# Side-chain replacements in a minibinder for a Verrucomicrobiota lipoprotein

The target was a lipoprotein from Verrucomicrobiota, and the sequence used may represent one domain of it.

Target sequence: MRFAFLLSLAAFVFTGCAGYHIGPVQPKFMEGIHKIAIPTFRNDTLEPRVETILATTVINQFQQDGTYQIVDEKDADAILEGTLDVLQRNPARSVRGNVLLTKEYTLNVRCRFKLTKKSTGVIVDQRVVTGTTSFYATGSDSVSQDVNQDERQAVPLAAADMAVQLVSQYAEGW

The site spanned helical surface, neighboring strands and several loops, including the end of the target chain. A 70-residue minibinder faced it with two helices.

Starting binder sequence: ESEEEKMARIAEFMRKKAYVMMKLARMKRERDAVDPSTKMGFMKKRLLKMQIPRKIAYIQEKTQNFLASL

A model of the two together, with the target as the first chain:
């Protein structure tokens, strides 16, 4: 009889502990920020329209994460300004160690971000985030026009890598 | 720092870690659920295969930094 009562009490205690919620843990600098506006990004590179891909990718990643609501500037708690700073390919793997016969490249996308709290005008965060992916030359050699086309098709992947890191940094305060 | 304050910091860190571990588990489920036979599915799976080890390393770095702060 006493063992059955103690087992019932232990089960009740374990059931009570299972009621804890695992919720978002924002960084302190994000305190009071729930709605973010993300205006068009500035582009400091020579590659047109890449900043549009970056902005769209960042917005989509914030929406997929779900910690913050993406809204128009008039409704926002903070404004996240982004600047495309660097878009650069580098050789990752060469045929027979000859750089002119490079088959695989690394694409790097580096963005600067400034987060400004709308109510105060205070900059609460500034950071640089780099997204990286690899792509393969699909033509007969790595110096052809096909390398530039393959690079443009890799941009969304590098953008997604950058966006995942950015959103994690704003949504995970540990 | 008292023992109570240290235990509170450990409990808070473990709560934060559990949240990030839930995100990692979601990424693994998405990787396993994607249909790689489409171009979109192939690209998504490739992205997750790259991001999952990076997330694991990020969690490990945060854990090591916390342990060093005790």
């Amino acid at each position: 009889m006493r063992f059955a009562f103690l087992l019932s009490l232990a089960a009740f205690v374990f059931t009570g502990c299972a009621g804890y919620h695992i919720g978002p843990v924002q960084p302190k600098f994000m305190e009071g920020i729930h709605k973010i506006a993300i205006p068009t990004f500035r582009n400091d590179t020579l590659e047109p329209r890449v900043e549009t891909i970056l902005a769209t990718t960042v917005i989509n990643q914030f929406q997929q994460d779900g910690t913050y609501q993406i809204v128009d500037e008039k409704d926002a708690d903070a404004i996240l300004e982004g600047t495309l700073d660097v878009l650069q390919r580098n050789p990752a793997r060469s045929v027979r160690g000859n750089v002119l016969l490079t088959k695989e490249y690394t694409l790097n996308v580096r963005c600067r971000f400034k987060l400004t709290k709308k109510s105060t005008g205070v900059i609460v965060d500034q950071r640089v985030v780099t997204g990286t992916t690899s792509f393969y030359a699909t033509g007969s050699d790595s110096v052809s026009q096909d390398v530039n086309q393959d690079e443009r098709q890799a941009v969304p992947l590098a953008a997604a890598d950058m966006a995942v890191q950015l959103v994690s940094q704003y949504a995970e305060g540990w | 720092e008292s023992e109570e304050e240290k235990m509170a910091r450990i409990a808070e860190f473990m709560r934060k870690k559990a949240y990030v571990m839930m995100k990692l588990a979601r990424m693994k489920r998405e990787r396993d659920a994607v249909d790689p036979s489409t171009k979109m599915g192939f690209m998504k799976k490739r992205l997750l295969k790259m991001q999952i080890p990076r997330k694991i390393a990020y969690i490990q770095e945060k854990t090591q930094n916390f342990l060093a702060s005790l």

All structures and outcomes here were computed, so they are plausible predictions that no experiment has checked. Each design was made from, and compared with, the best one up to that point, called the parent. Replacements were always in the binder.

## The target's loops and chain end

The first design changed tyrosine 19 to histidine. On binder helix 1, Tyr19 had rested against the target loop residues Ile22, Gly23 and Pro24. The replacement was predicted to be harmless but brought no gain, and the parent stayed. His19 touched target Ile22 and Val25, while helix 2 gained salt bridges and gave up some packing. These shifts may have offset one another.

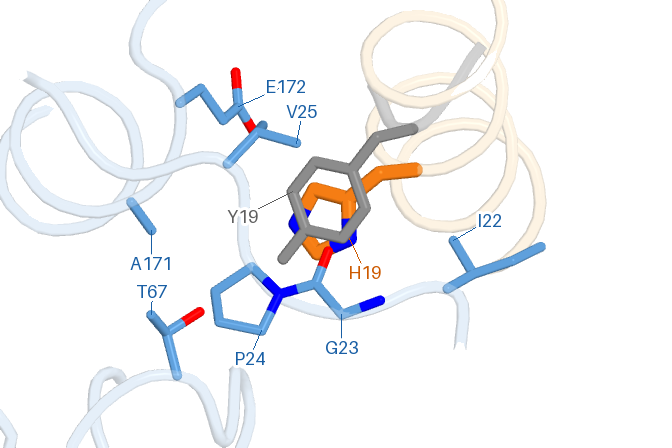
Tyrosine 19 to histidine near target Ile22, Gly23, Pro24 and Val25, with the old side chain in gray, the new one in orange and target residues in blue. Only one of the repeated predictions is pictured each time, with dashes for its possible hydrogen bonds; some don't hold up in repeat predictions, and the text doesn't count them.

On helix 2, lysine 62 was changed to tyrosine. Lys62 had lain against the target's last residue, Trp174, and hydrogen-bonded to its backbone. The change was predicted to be harmful and was dropped. The complex could not be modelled reliably, so no new contacts could be assigned. A rigid, neutral ring may have been a poor substitute for a flexible chain whose amine could reach the backbone.

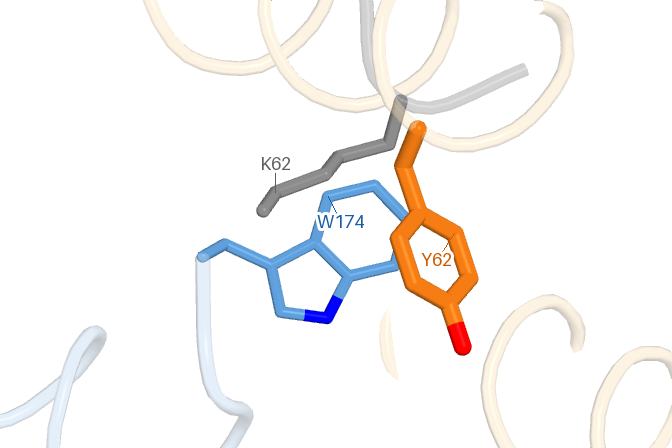
Lysine 62 to tyrosine beside target Trp174.

Lysine 23 to arginine altered a helix 1 residue that formed salt bridges with target Asp65 and Glu172 and also packed against Glu172. This was predicted to be helpful, and the design became the parent. Arg23 kept the same partners, but its broad guanidinium group probably spanned the carboxylates more easily than a single amine. Binder Arg26 also engaged target Asp65, and binder Gln51 bonded to target Asp161, although binder Lys16 lost its hydrogen bond to the backbone of target Gly173.

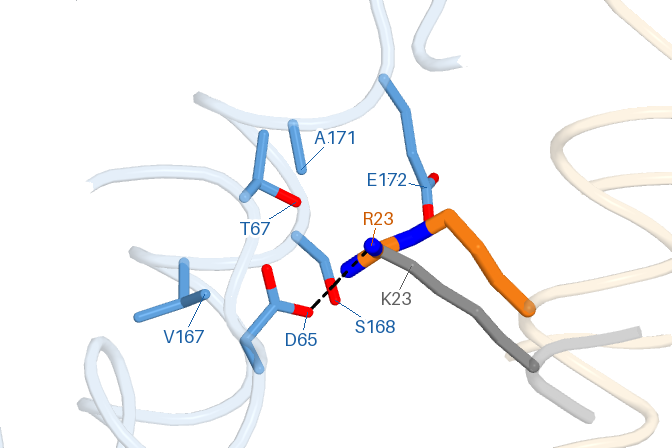
Lysine 23 to arginine with target Asp65 and Glu172.

## Where the target's strands meet its helix

The next design changed methionine 43 to tyrosine on helix 2, where the methionine had touched target Leu157. Predicted to be helpful, the replacement was carried forward. Tyr43 retained Leu157 and also reached the target strand residues Phe135 and Tyr136, so the ring probably filled the space between helix and strand more completely. Nearby, binder Arg46 gained a salt bridge with target Glu104 and packing against Tyr136, and binder Met40 met Leu157. Some packing farther along helix 2 was lost.

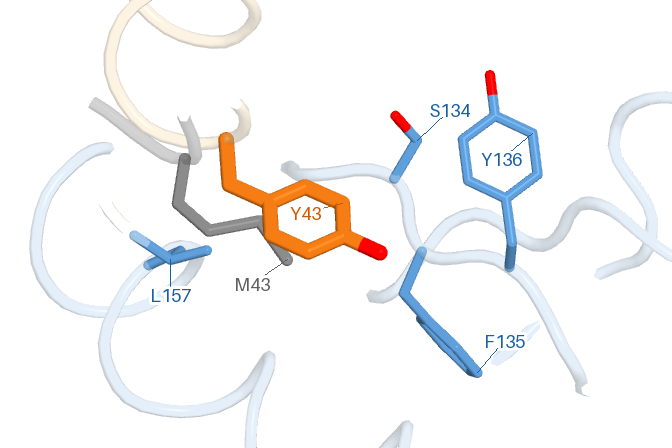
Methionine 43 to tyrosine near target Phe135, Tyr136 and Leu157, with the old binder laid onto the new pose.

One turn earlier on helix 2, lysine 39 was changed to arginine. Lys39 had hydrogen-bonded to target Gln153. This replacement was predicted to be helpful and entered the parent. Arg39 kept that bond and added a salt bridge to target Asp150, perhaps because its longer reach served both partners in this pose.

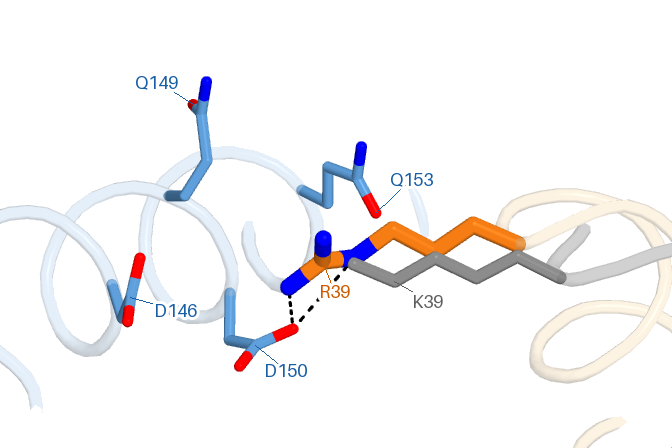
Lysine 39 to arginine near target Gln149, Asp150 and Gln153.

## Around Gln64 and Trp174 of the target

One design combined glutamate 30 to lysine with tyrosine 58 to glutamate. Glu30, on helix 1, had only grazed target Gln64, whereas Tyr58, on helix 2, had packed against target Trp174 and hydrogen-bonded to it. Together the replacements were predicted to be helpful, and both were kept.

Lys30 formed a hydrogen bond to Gln64, and binder Lys62 regained its bond to the Trp174 backbone. However, Glu58 sat close to the like-charged target Glu172, and binder Lys55 lost its bond to target Ser168. The contacts did not clearly explain the gain, and neither replacement could be credited alone.

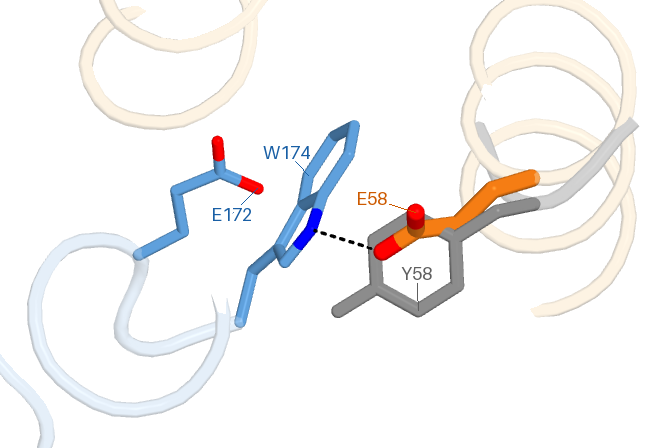
Tyrosine 58 to glutamate near target Glu172 and Trp174.

## The arginines along binder helix 2

Arginine 46 to valine was paired with arginine 54 to threonine. Arg46 had formed a salt bridge with target Glu104, bonded to Ser134 and Tyr136, and lain against the Tyr136 ring. Arg54 had paired with target Asp161 and packed on Gln165. The combination was predicted to be very harmful and was discarded.

Neither short side chain held a lasting contact with the target. Binder Arg39 also lost its salt bridge, and binder Tyr43 lost contacts with the strand. A little new packing elsewhere apparently could not make up for removing long, charged side chains from an acidic surface, though the share due to each was unknown.

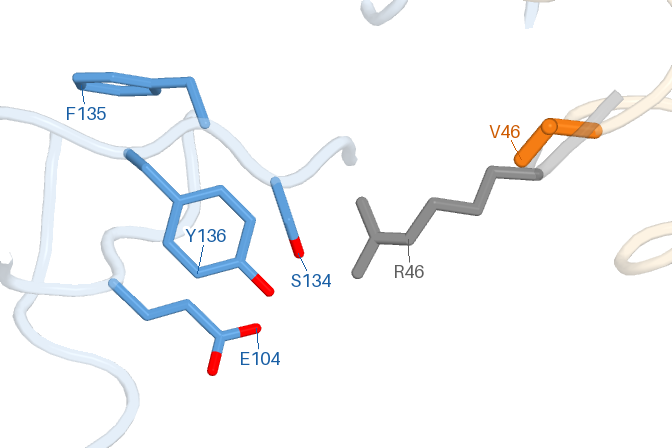
Arginine 46 to valine near target Glu104, Ser134, Phe135 and Tyr136.

## The two ends of the interface

On helix 1, lysine 16 was changed to glutamate. In this parent, Lys16 packed against target Val25 and Trp174 and bonded to the Gly173 backbone. The prediction was that this would be very harmful, so lysine stayed. Glu16 preserved the packing and even hydrogen-bonded to Trp174, but the backbone bonds from both position 16 and binder Lys62 disappeared. Charge was the likely cause, since a carboxylate would be unwelcome near target Glu172 and the carbonyl oxygens at the chain end.

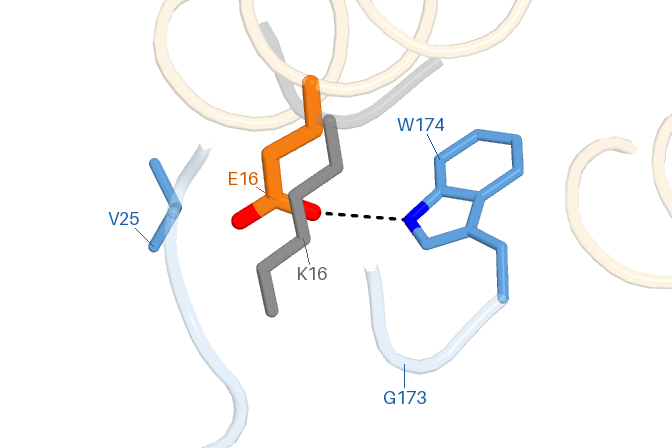
Lysine 16 to glutamate beside target Val25, Gly173 and Trp174.

At the other end, arginine 39 was changed to tryptophan. By then Arg39 lay against target Gln149 and paired with Asp150. The design was set aside because the replacement was predicted to be harmful. Trp39 found no stable partner, and binder Arg46 lost its salt bridge to target Glu104 and a bond to Ser134. The bulky ring may have suited this polar edge poorly and disturbed its neighbors.

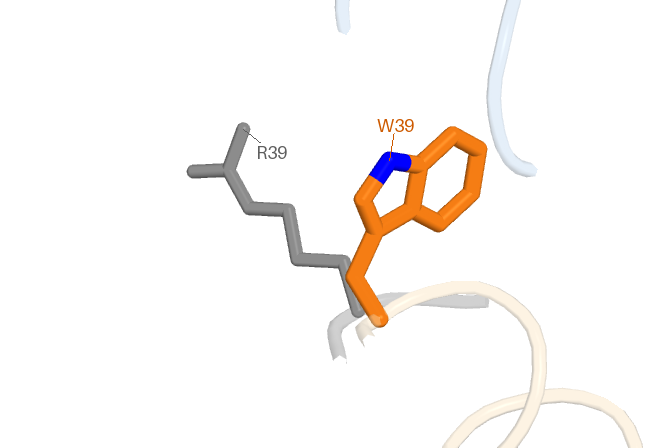
Arginine 39 to tryptophan, with the old binder laid onto the new pose and no target residue near enough to draw.

Lysine 16 to asparagine was then combined with arginine 39 to histidine. The lysine had contacted target Val25, Gly173 and Trp174, and the arginine target Gln149 and Asp150. The pair was predicted to be harmless, with no advantage, and the parent was retained.

Asn16 kept the packing without the Gly173 bond, while His39 had no persistent target contact. Neither that bond nor the Asp150 salt bridge therefore seemed essential. This supported the inference that Glu16 had suffered from its negative charge, and Trp39 from its bulk or disturbance of neighboring contacts.

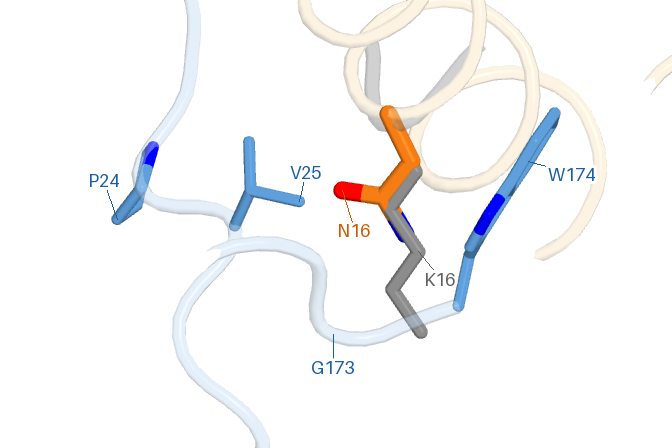
Lysine 16 to asparagine near target Val25, Gly173 and Trp174.

Another design joined lysine 16 to tyrosine with lysine 62 to leucine. Both lysines had packed against target Trp174 and bonded to backbone at the chain end. This pairing was predicted to be very harmful and was not kept. No dependable pose emerged from which to read contacts. Removing both amines may have left the chain end without suitable partners, in keeping with the earlier result at position 62, but the separate effects were unresolved.

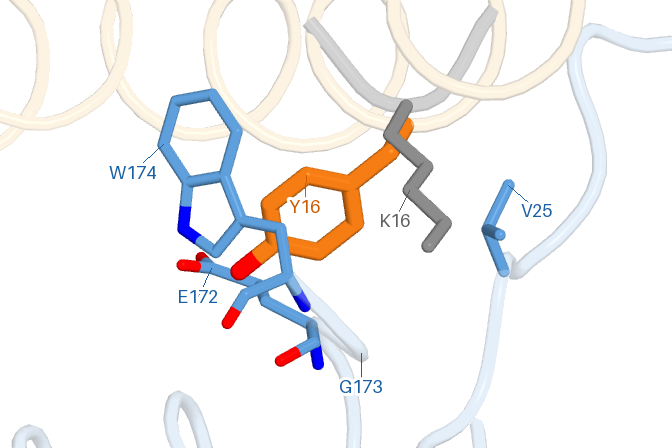
Lysine 16 to tyrosine near target Val25, Glu172, Gly173 and Trp174, with the variant laid onto the earlier design's pose.

## The strand edge and the helix beside it

Tyrosine 43 to valine came together with arginine 46 to glutamine. Tyr43 had packed against target Phe135, Asp150 and Leu157 and bonded to the Tyr136 backbone, while Arg46 had engaged target Glu104, Ser134 and Tyr136. These replacements were predicted to be harmful, leaving the parent in place. Val43 reached only Leu157, Gln46 held no consistent contact, and binder Arg39 lost its salt bridge. Losing hold of the strands probably explained the decline, though neither replacement was isolated.

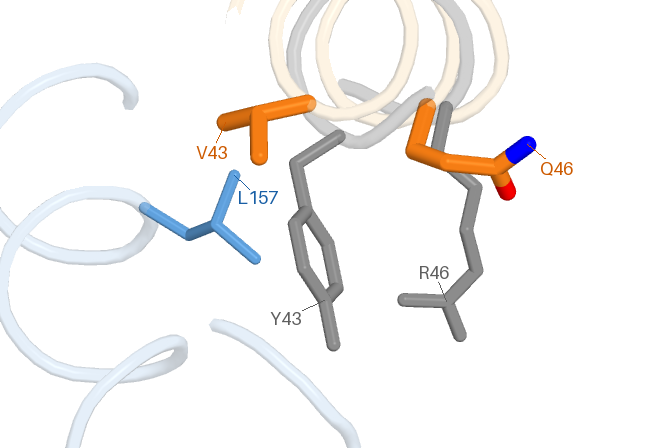
Tyrosine 43 to valine and arginine 46 to glutamine near target Leu157, with the old binder laid onto the new pose.

Arginine 39 to lysine restored the starting residue where the arginine had contacted target Gln149 and Asp150. The reversal was predicted to be harmless, though it offered no reason to switch. This time Lys39 reached both Asp150 and Gln153 of the target, which suggested that arginine's earlier advantage depended on the surrounding design.

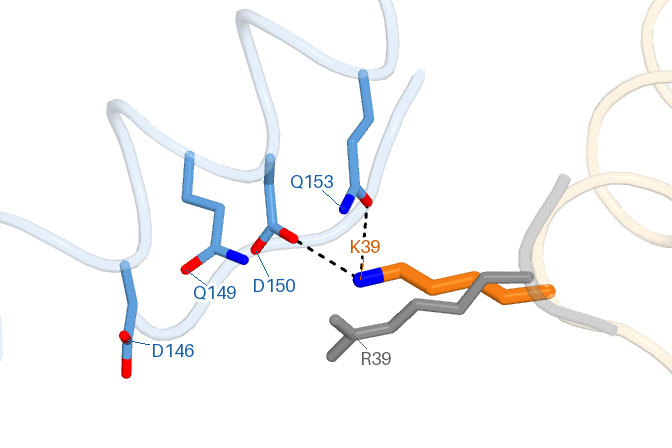
Arginine 39 to lysine near target Gln149, Asp150 and Gln153.

Arginine 46 to lysine changed the side chain that had linked target Glu104, Ser134 and Tyr136. It too was predicted to be harmless without improving on the parent, which stayed. Lys46 lost the Ser134 bonds but retained the Glu104 salt bridge and both bonded to and packed against Tyr136. A long side chain with a positive tip appeared to be sufficient.

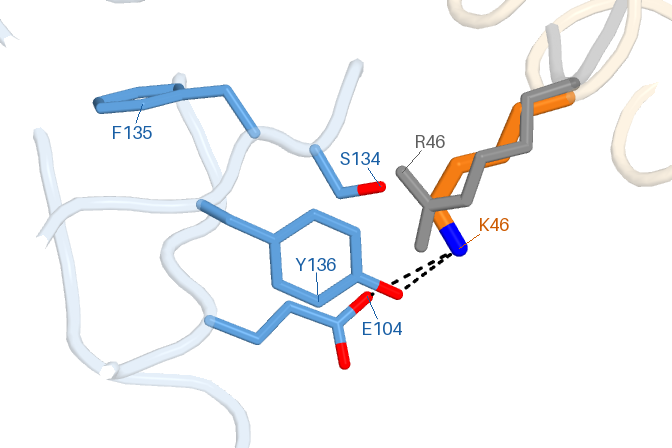
Arginine 46 to lysine with target Glu104, Ser134 and Tyr136.

Methionine 40 to leucine altered a helix 2 residue that lay against target Gln153 and Leu157. The predicted effect was neutral, and methionine was retained. Leu40 made no enduring target contact, so the methionine's packing probably contributed little.

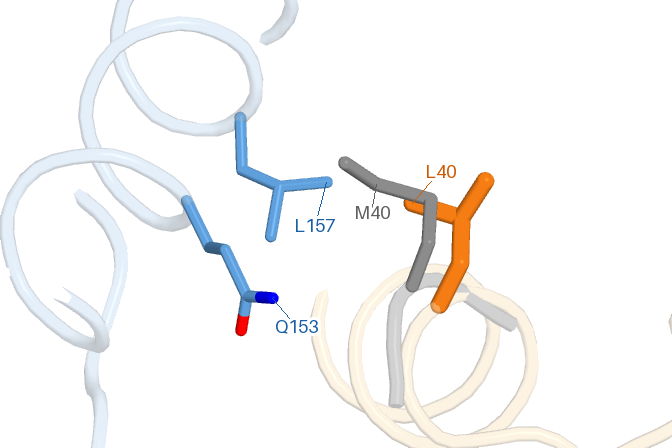
Methionine 40 to leucine near target Gln153 and Leu157.

## What the predictions favored

The best design carried lysine 23 to arginine, glutamate 30 to lysine, lysine 39 to arginine, methionine 43 to tyrosine and tyrosine 58 to glutamate. It was predicted to be far better than the starting binder, and its interface was modelled with confidence.

Final binder sequence: ESEEEKMARIAEFMRKKAYVMMRLARMKRKRDAVDPSTRMGFYKKRLLKMQIPRKIAEIQEKTQNFLASL

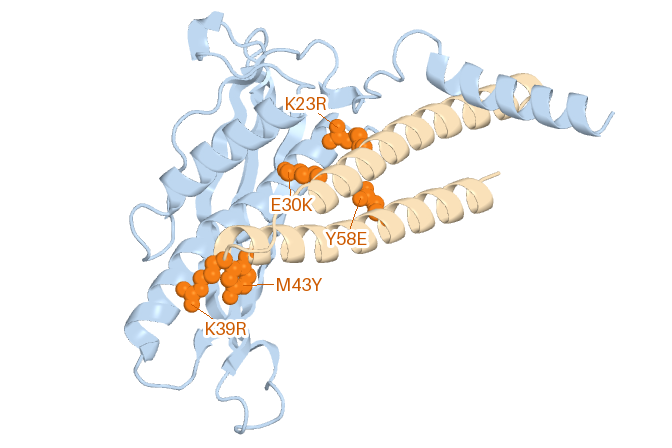
The final complex, with the target in pale blue, the binder in pale orange and side chains that differ from the start as orange spheres.

The predictions favored positive side chains facing the target's acidic groups. Arginine was preferred at binder position 23, between target Asp65 and Glu172, while arginine or lysine served at position 46, opposite Glu104. Binder Arg54 paired with target Asp161, but it was never replaced alone. At position 43, tyrosine was favored over methionine, apparently because it linked target Leu157 with Phe135 and Tyr136.

Target Trp174 was surrounded by binder Phe13, Lys16, Lys17, Val20, Ile59 and Lys62. The predictions favored keeping lysine at 62 and either lysine or, as tested in one pair, asparagine at 16. Positions 19 and 40 tolerated the alternatives tried, and position 39 accepted arginine, lysine or, in that same pair, histidine. Lys30 and Glu58 were supported only in combination.

The predictions argued against glutamate at 16, tryptophan at 39, tyrosine at 62, and replacing both lysines 16 and 62 with bulky uncharged residues. They also disfavored shorter, neutral side chains at 46 together with either 43 or 54.